The target was the IIA component of a fructose-family phosphotransferase system (PTS) from Bacillota. Its binding site combined hydrophobic side chains from helices, strands and loops with several charged residues.

Target sequence: MISRKLIFIRQSFQNRLAVIDFIAAMADKAGMLHDQQKFIATVLDREADISTSIGYGIAIPHGKTDAVKEAFIAYVNVKEAFEWDNITKDRVKAIFLIGVPEKHTNKLHLKAISEISKKLINNSFREELFRCQTEKEAFKLLNSINKKL

Starting minibinder, 72 residues: SRAIRKTERMIKEARRMLKEIEAAGGDDPEAYKELRKVLREIMNLIRKYPASAPDTFFKLYFEAMAILIQVV

A model of the two together, with the target as the first chain:
Amino acid sequence: MISRKLIFIRQSFQNRLAVIDFIAAMADKAGMLHDQQKFIATVLDREADISTSIGYGIAIPHGKTDAVKEAFIAYVNVKEAFEWDNITKDRVKAIFLIGVPEKHTNKLHLKAISEISKKLINNSFREELFRCQTEKEAFKLLNSINKKL
Amino acid sequence: SRAIRKTERMIKEARRMLKEIEAAGGDDPEAYKELRKVLREIMNLIRKYPASAPDTFFKLYFEAMAILIQVV
């Protein structure tokens, strides 16, 4: 489920490490993590293994680890697109960062990602999401997904 | 297309592999390693799709990503 507390709008980052560090710090402040540094390392290991840039300005970094206390989805959009990785050279405007506990039986976060993906197929929806100026606007667009859960 | 059908079959296999790992208790590093190998190949295939098929690209990519998010 997407929490308003983990929506960050019009941010600026130079690289994926900066955005992962930022979101992990905010998730820790929100009580979602047992071990912030272990979570960051898990996410970066996954990125090194398989890039999570999906094209169209979107990346979906994630980690499944016992460093996560409670499953979460964070959303960030940025003022300026930045290069996600050296292999694809993809430029990213929006990031969905997902934390999952290692022993997790509830799959609401997967349902939420599935519903997000159905909307993201539409270019007009993607552009509207990228252009959000406030967390309230972004939450309003993304909240229809919570309704289907 | 032949590439799309191959990718769909590999995603089905990846789902089956994950189910088997979870049914066995989810404590099999070698099985997870093999699953990640399959998912990497899926991602490589998806990146070869022409831009003229964006809906197929998103659908297949998100299906593979949904599996990957569940992998330790």
């Amino acid at each position: 489920m997407i929490s308003r507390k983990l929506i960050f709008i019009r941010q600026s980052f130079q690289n994926r490490l900066a955005v992962i560090d930022f979101i992990a710090a905010m998730a820790d402040k929100a009580g979602m993590l047992h071990d912030q540094q272990k979570f960051i390392a898990t996410v970066l290991d996954r990125e090194a293994d398989i890039s999570t840039s999906i094209g169209y300005g979107i990346a979906i970094p994630h980690g499944k680890t016992d460093a996560v206390k409670e499953a979460f989805i964070a959303y960030v959009n940025v003022k300026e697109a930045f290069e996600w990785d050296n292999i694809t050279k993809d430029r990213v405007k929006a990031i969905f960062l997902i934390g999952v506990p290692e022993k997790h039986t509830n799959k609401l976060h997967l349902k939420a990602i599935s519903e997000i993906s159905k909307k993201l197929i539409n270019n007009s929806f993607r552009e509207e999401l990228f252009r959000c100026q406030t967390e309230k606007e972004a939450f309003k667009l993304l909240n229809s997904i919570n309704k289907k859960l | 297309s032949r590439a799309i059908r191959k990718t769909e079959r590999m995603i089905k296999e990846a789902r089956r592999m994950l189910k088997e790992i979870e049914a066995a208790g989810g404590d099999d590093p070698e099985a997870y390693k093999e699953l990640r190998k399959v998912l990497r190949e899926i991602m490589n295939l998806i990146r070869k799709y022409p831009a003229s098929a964006p809906d197929t690209f998103f659908k297949l990519y998100f299906e593979a990503m949904a599996i990957l998010i569940q992998v330790v």

Helix 3 of the binder lay against target residues including Ile54, His62, Leu120 and Ile121, while helix 2 met target Asp49, Ile50 and Thr88. All structures and binding effects were computed rather than measured. Each trial was built on and compared with the best design so far, called the reference.

Trial 1 combined Leu39Phe, Asp55Leu and Gln70Tyr, and was strongly disfavored by the calculation. Binder Gln70 had hydrogen-bonded to target Lys64 and Lys107, Asp55 had rested on target Ile121, and Leu39 had grazed target Ile50. The variant could not be placed reliably on the target, so the cause remained unresolved.

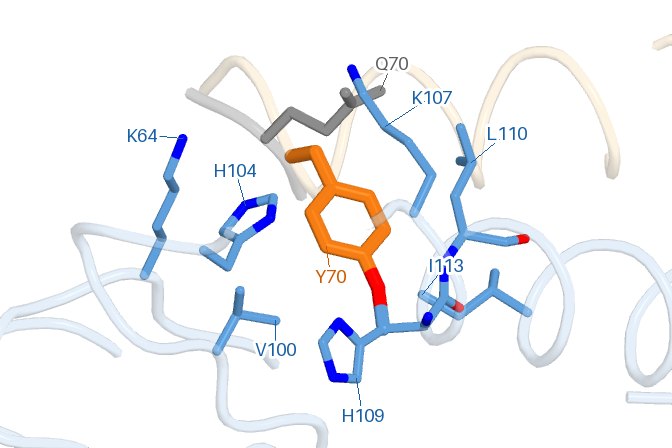
Gln70Tyr is shown with the old side chain gray, the new one orange, and target residues, including Lys64, Lys107 and Leu110, blue. These views use one predicted model apiece and draw its polar contacts as dashes; the text follows the consensus of the predictions, so the two can differ.

With Asp55Phe and Phe58Val, trial 2 was expected to give a much weaker binder. The ring of binder Phe58 had lain among target Ile54, Tyr56, Leu120 and Ile121. Valine may have been too small to span this patch, although no dependable complex emerged and the replacement at position 55 could also have contributed.

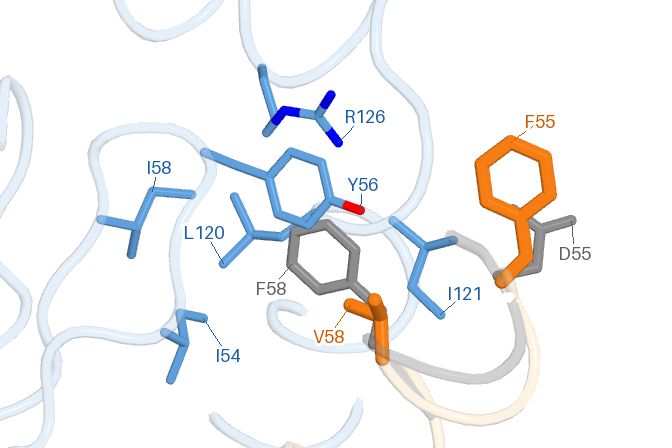
Phe58Val and Asp55Phe are shown near target Ile54, Tyr56, Leu120 and Ile121.

In trial 3, Pro50Arg and Val72Pro made the modelled interaction stronger. Binder Arg50 formed a salt bridge with target Asp90, where proline had made no lasting contact. Binder Pro72 exchanged valine's contact with target Lys64 for a backbone hydrogen bond to target Arg46, and binder Asp55 gained a hydrogen bond to target Tyr56. The charge pair or a stiffer terminus could have helped, and both replacements were carried forward.

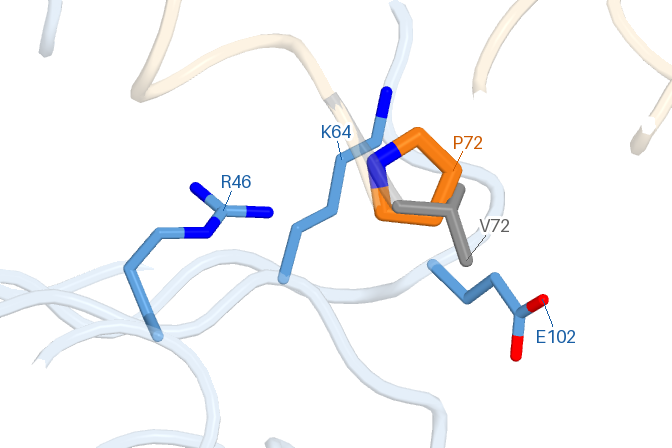
Val72Pro is shown with target Arg46, Lys64 and Glu102.

Arg47His, Phe62Asp and Leu68Met, in trial 4, were disfavored by the calculation. Binder Asp62 hydrogen-bonded to target Ser114 but gave up the ring's contacts with target Ile54, Ile60, Ile113 and Leu120. A charge in such nonpolar surroundings was plausibly costly, though binder position 47 also shifted from target Thr88 to Ile54.

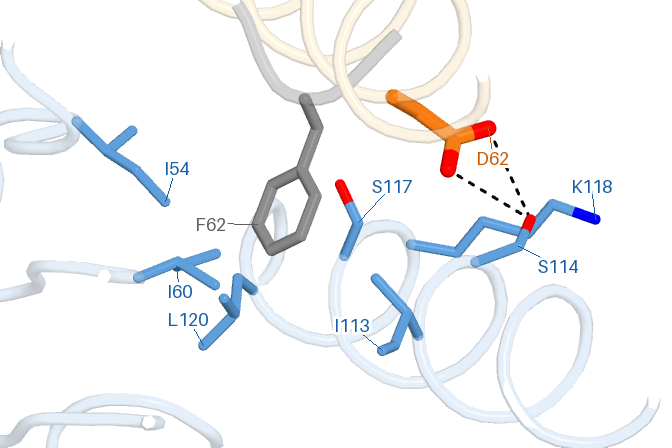
Phe62Asp is shown among target Ile54, Ser114, Ser117 and Leu120.

Trial 5 introduced Arg36Ser, Phe58Met and Leu68Val, and the modelled interaction became much weaker. Binder Met58 no longer reached target Ile54 or Ile58, and binder Val68 fell short of target His62. Thinner packing at both places was a likely cause, since binder Arg36 had only brushed the target.

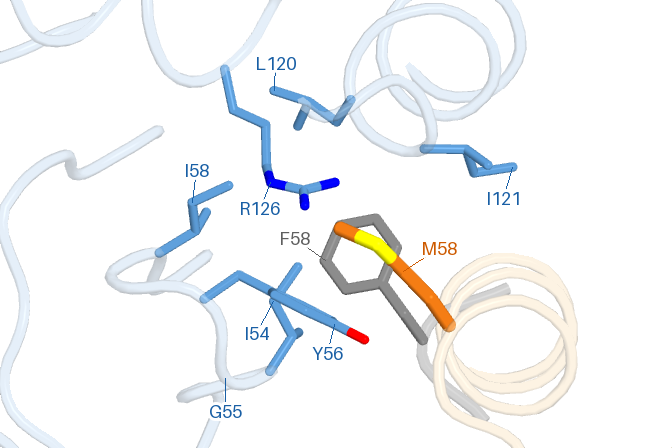
Phe58Met is shown with target Ile54, Tyr56, Ile58 and Ile121.

The trial 6 variant, carrying Arg40Pro, Asp55Asn and Ile69Val, was expected to be a weaker binder. Proline removed the salt bridge from binder position 40 to target Asp49 and may have distorted helix 2. The shorter binder Val69 touched target Ile113 but lost Ile98 and Leu110, while binder Asn55 met target Ile121 instead of bonding to Tyr56.

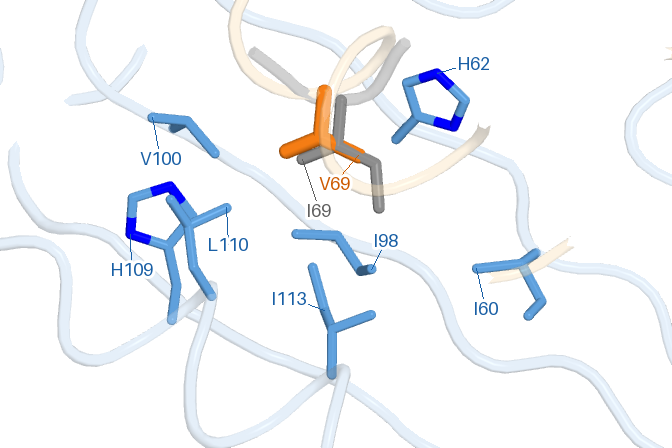
Ile69Val is shown beside target His62, Ile98, Leu110 and Ile113.

Trial 7 tested Asp55Thr, Phe58Tyr and Val71Lys, which the calculation strongly disfavored. Binder Tyr58 hydrogen-bonded to the backbone of target Ser117 but left target Ile58. Binder positions 55 and 71 lost their hydrogen bonds to target Tyr56 and Arg46, respectively, and binder Glu22 lost its salt bridge to target Lys107. The new bond apparently could not offset these losses.

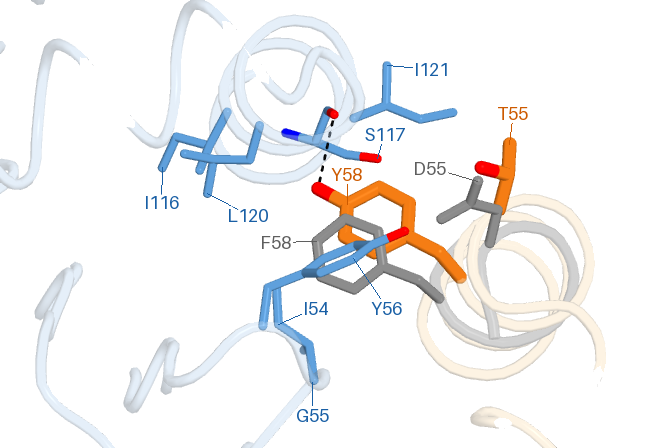
Phe58Tyr and Asp55Thr are shown near target Tyr56, Ser117 and Ile121.

Asp55Pro, Met65Gly and Leu68Phe made the modelled interaction far weaker in trial 8. Binder Met65 had covered target Thr52 and Ile60, and binder Leu68 had fitted against target Arg46, Ile50 and His62. No reliable binding arrangement was found, but glycine, which lacks a side chain and tends to destabilize helices, was one plausible liability.

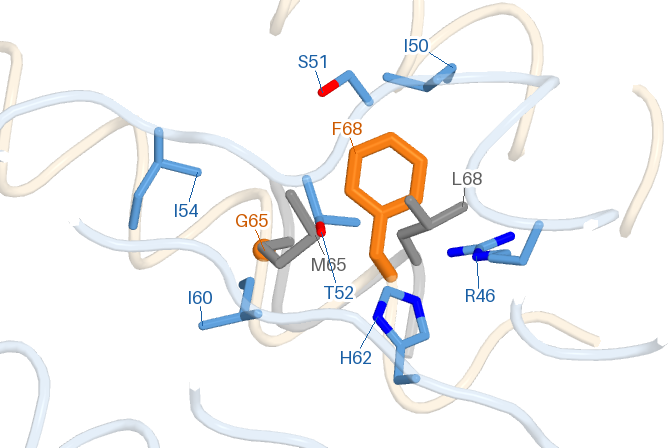
Leu68Phe and Met65Gly are shown with target Arg46, Ile50, Thr52 and His62.

Trial 9, with Arg47Gln, Arg50Val and Gln70Thr, was expected to yield a weaker binder. Binder Gln47 stayed against target Thr88, but Val50 could not pair with target Asp90. Binder Thr70 kept the backbone bond to target Lys64 and lost the hydrogen bond to Lys107. The missing polar links may together have explained the decline.

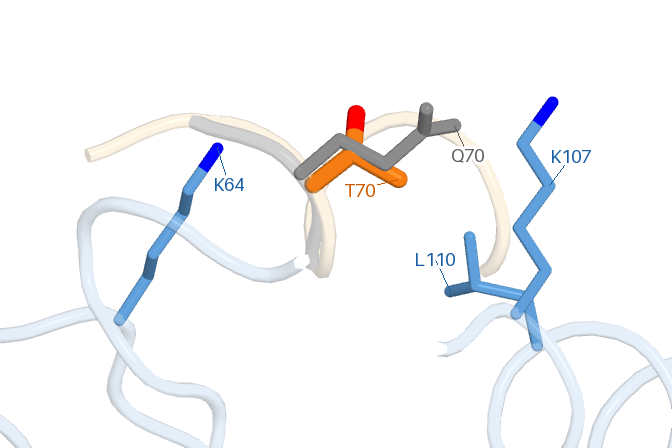
Gln70Thr is shown beside target Lys64, Lys107 and Leu110.

Pro29Lys, alone in trial 10, left the modelled interaction about the same. Neither residue at this helix 2 position made lasting contact with the target, and the reference was retained.

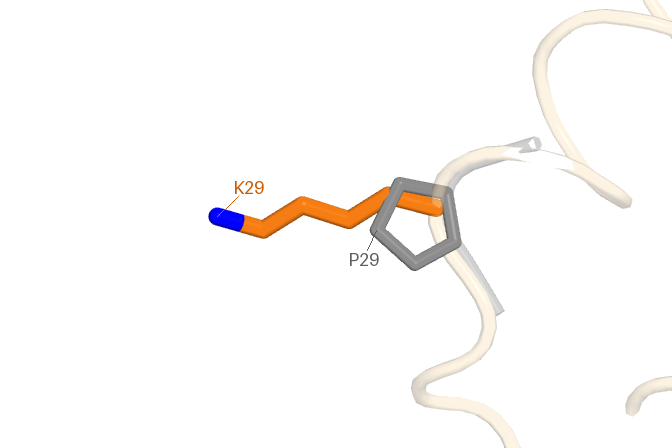
Pro29Lys is shown with no target residue close enough to be drawn.

In trial 11, Met43Gln, Asp55Val and Leu68Arg were disfavored by the calculation. Binder Arg68 formed a salt bridge with target Asp49, but sat near the like charge of target Arg46 and gave up leucine's packing against Ile50 and His62. Repulsion and lost packing may have outweighed the bridge, although binder Val55 also lacked the hydrogen bond to target Tyr56.

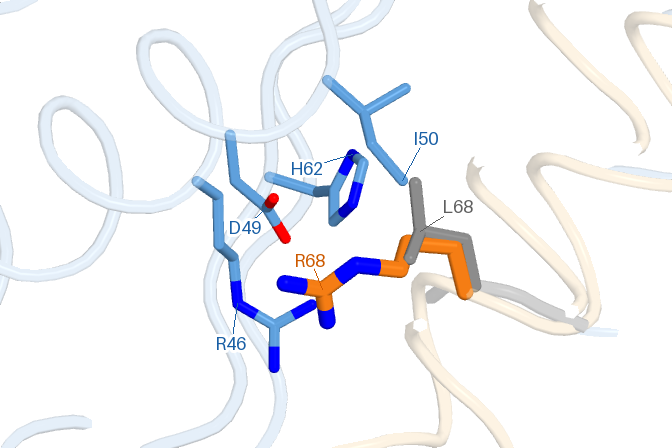
Leu68Arg is shown among target Arg46, Asp49, Ile50 and His62.

Trial 12 isolated Asp55Asn, and predicted binding was essentially unchanged. Binder Asn55 preserved the hydrogen bond to target Tyr56 and touched Ile121, so a negative charge seemed unnecessary here. The replacement was not kept, but it pointed to Arg40Pro or Ile69Val as the likelier problem in trial 6.

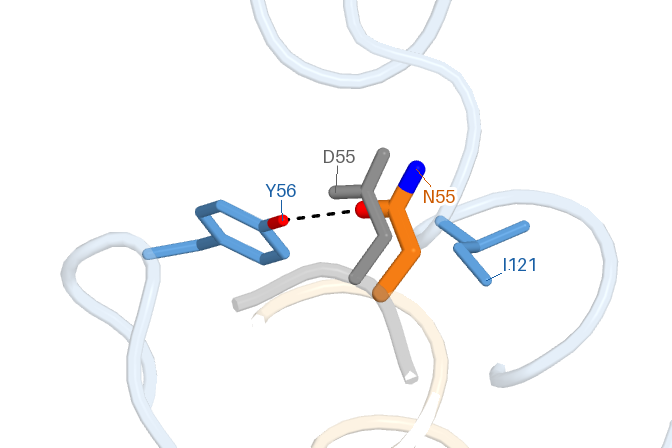
Asp55Asn is shown with target Tyr56 and Ile121.

The Phe62Leu variant of trial 13 was expected to be a stronger binder. Binder Leu62 retained contact with target Ile54, Ser117 and Leu120 while releasing Ile60 and Ile113. Nearby, binder Phe58 reached target Arg126, and binder Tyr61 lost its hydrogen bonds to the target backbone at Ser51 and Ser53. The contacts did not readily explain the gain, though a smaller hydrophobic residue may have let helix 3 settle better. This variant became the reference.

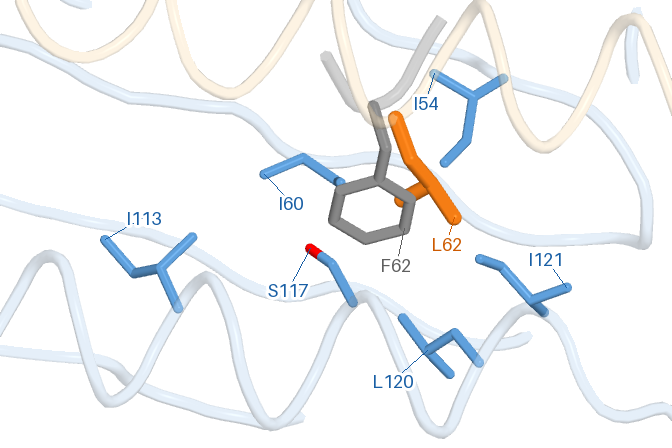
Phe62Leu is shown among target Ile54, Ile60, Ile113, Ser117 and Leu120.

Trial 14 paired Arg36Phe with Pro72Trp, and the modelled interaction got much weaker. Binder Phe36 found no stable partner. Binder Trp72 spread over target Arg46, Asp49 and Ile50 and bonded to the backbone of Lys64, but binder Leu68 and Val71 lost their backbone hydrogen bonds to target Arg46, as did position 72 itself. The bulky indole may have disrupted this terminal network.

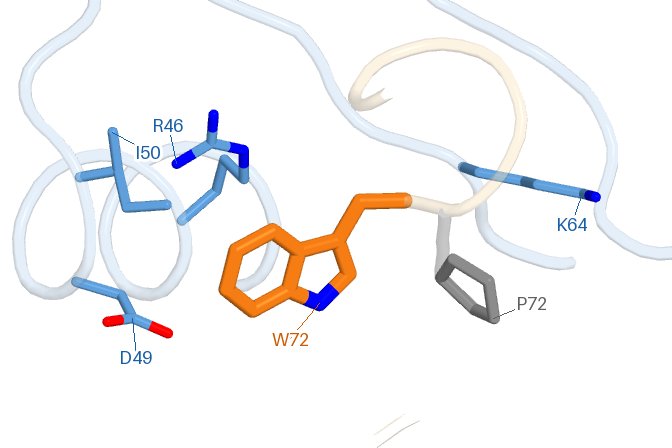
Pro72Trp is shown with target Arg46, Asp49, Ile50 and Lys64.

Arg47Lys and Pro54Asp, tested in trial 15, were disfavored by the calculation. Binder Lys47 only skimmed target Thr88, against which arginine had packed, and binder Asp54 lost proline's glancing contact with target Tyr56. These small changes offered no clear explanation.

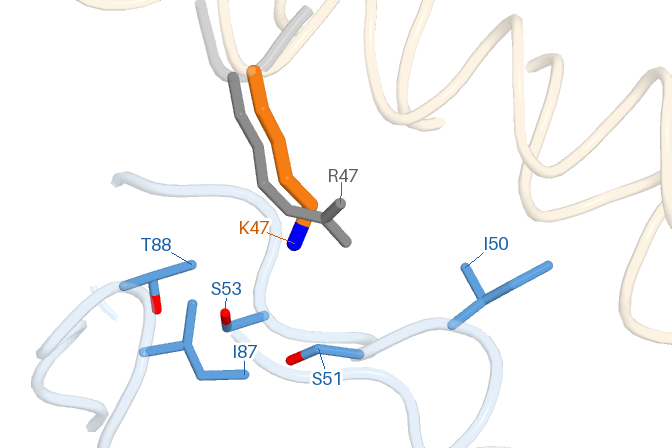
Arg47Lys is shown near target Ser51, Ile87 and Thr88.

Trial 16 combined Met43Phe, Arg47His and Tyr61Ala, and was favored by the calculation. The three binder positions kept their respective target partners, Ile50, Thr88 and Ile54. Binder Asp55 added a backbone hydrogen bond to target Tyr56, and binder Ile69 regained contact with target Leu110. Removing a bulky tyrosine that no longer made hydrogen bonds may have eased the fit, but its effect was not isolated. All three replacements entered the reference.

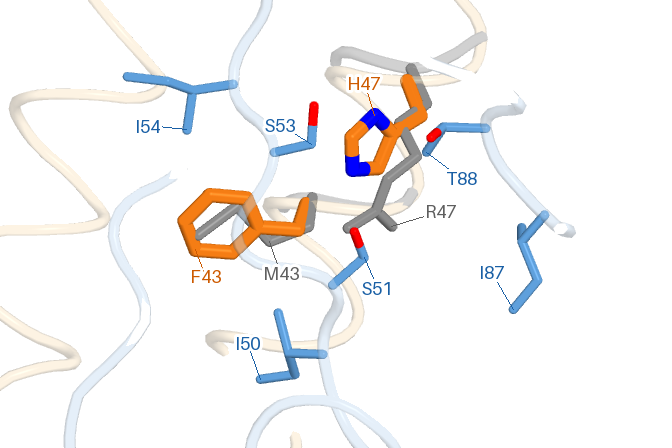
Arg47His and Met43Phe are shown with target Ile50, Ile54 and Thr88.

With Lys19Glu, Phe43Met and Tyr49His, trial 17 was neither favored nor disfavored by the calculation. Binder positions 19 and 49 had no lasting target contact before or after, and Met43 lay against target Ile50 as phenylalanine had. An aromatic ring at position 43 therefore appeared dispensable. The reference stood.

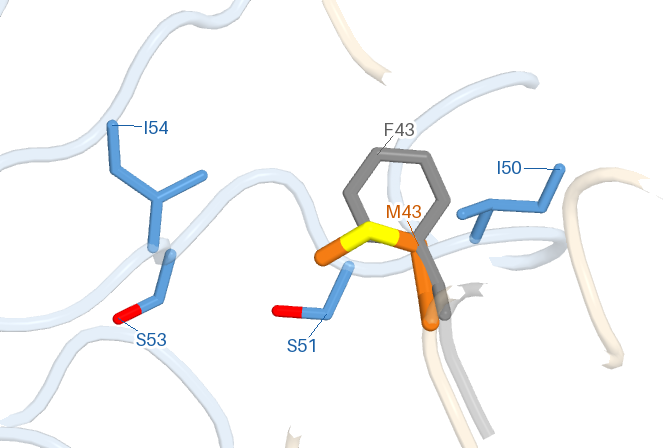
Phe43Met is shown beside target Ile50, Ser51, Ser53 and Ile54.

In trial 18, Gln70Met was expected to bind about as well as the reference. Binder Met70 kept the backbone bond to target Lys64 and the contact with Leu110, and also reached Val100. Any benefit may have been offset as binder Glu22 parted from target Lys107 and binder Ile69 from target Leu110. Gln70 was retained.

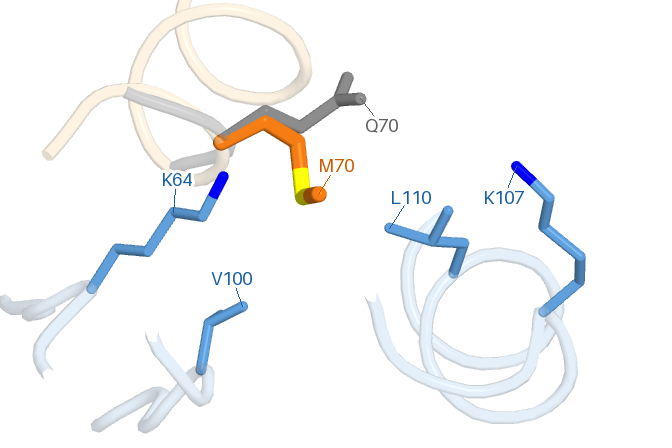
Gln70Met is shown with target Lys64, Val100, Lys107 and Leu110.

Tyr49Asn, in trial 19, made no appreciable difference to the modelled interaction. Neither side chain at this helix 2 position engaged the target consistently, and the replacement was not adopted.

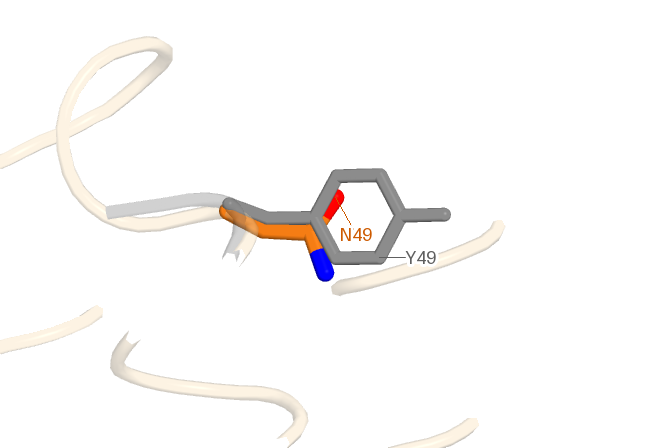
Tyr49Asn is shown with no target residue near enough to appear.

The best design was that of trial 16, which was expected to be a much stronger binder than the start and had a confidently predicted interface. It carried Met43Phe, Arg47His, Pro50Arg, Tyr61Ala, Phe62Leu and Val72Pro.

Final sequence: SRAIRKTERMIKEARRMLKEIEAAGGDDPEAYKELRKVLREIFNLIHKYRASAPDTFFKLALEAMAILIQVP

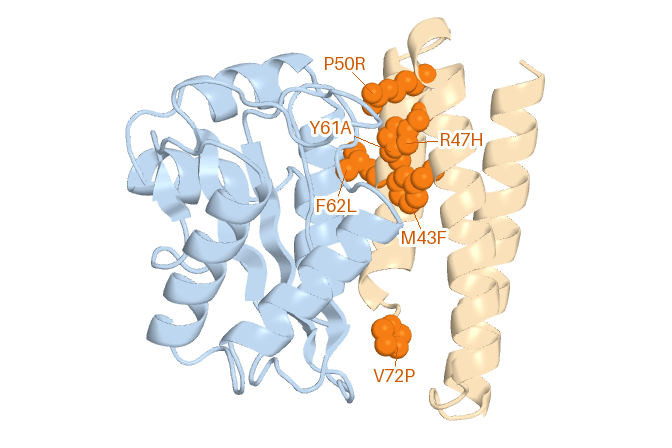
The final complex is shown with the target pale blue, the binder pale orange, and side chains differing from the start as orange spheres.

Overall, the predictions favored a well-fitted hydrophobic face on binder helix 3. Phe58 covered the patch around target Ile54, Tyr56, Leu120 and Ile121, Met65 lay on target Thr52 and Ile60, and Leu68 and Ile69 met target His62. Every variant that altered one of these four binder residues fared worse, though always alongside other replacements. Leucine was preferred to phenylalanine at position 62, the only gain traced to a single replacement, and alanine sufficed at 61. On helix 2, either phenylalanine or methionine at 43 suited target Ile50, and histidine at 47 maintained contact with target Thr88.

Around this face, the favored design paired binder Arg40, Arg50 and Glu22 with target Asp49, Asp90 and Lys107, respectively. Aspartate or asparagine at binder position 55 hydrogen-bonded to target Tyr56, glutamine or methionine served at 70, and the binder's terminal backbone held target Arg46 and Lys64. With the caution due to combined replacements, the predictions argued against charges at binder positions 62 and 68, proline or glycine in the middle of the contacting helices, and terminal replacements that broke the backbone bonds to target Arg46.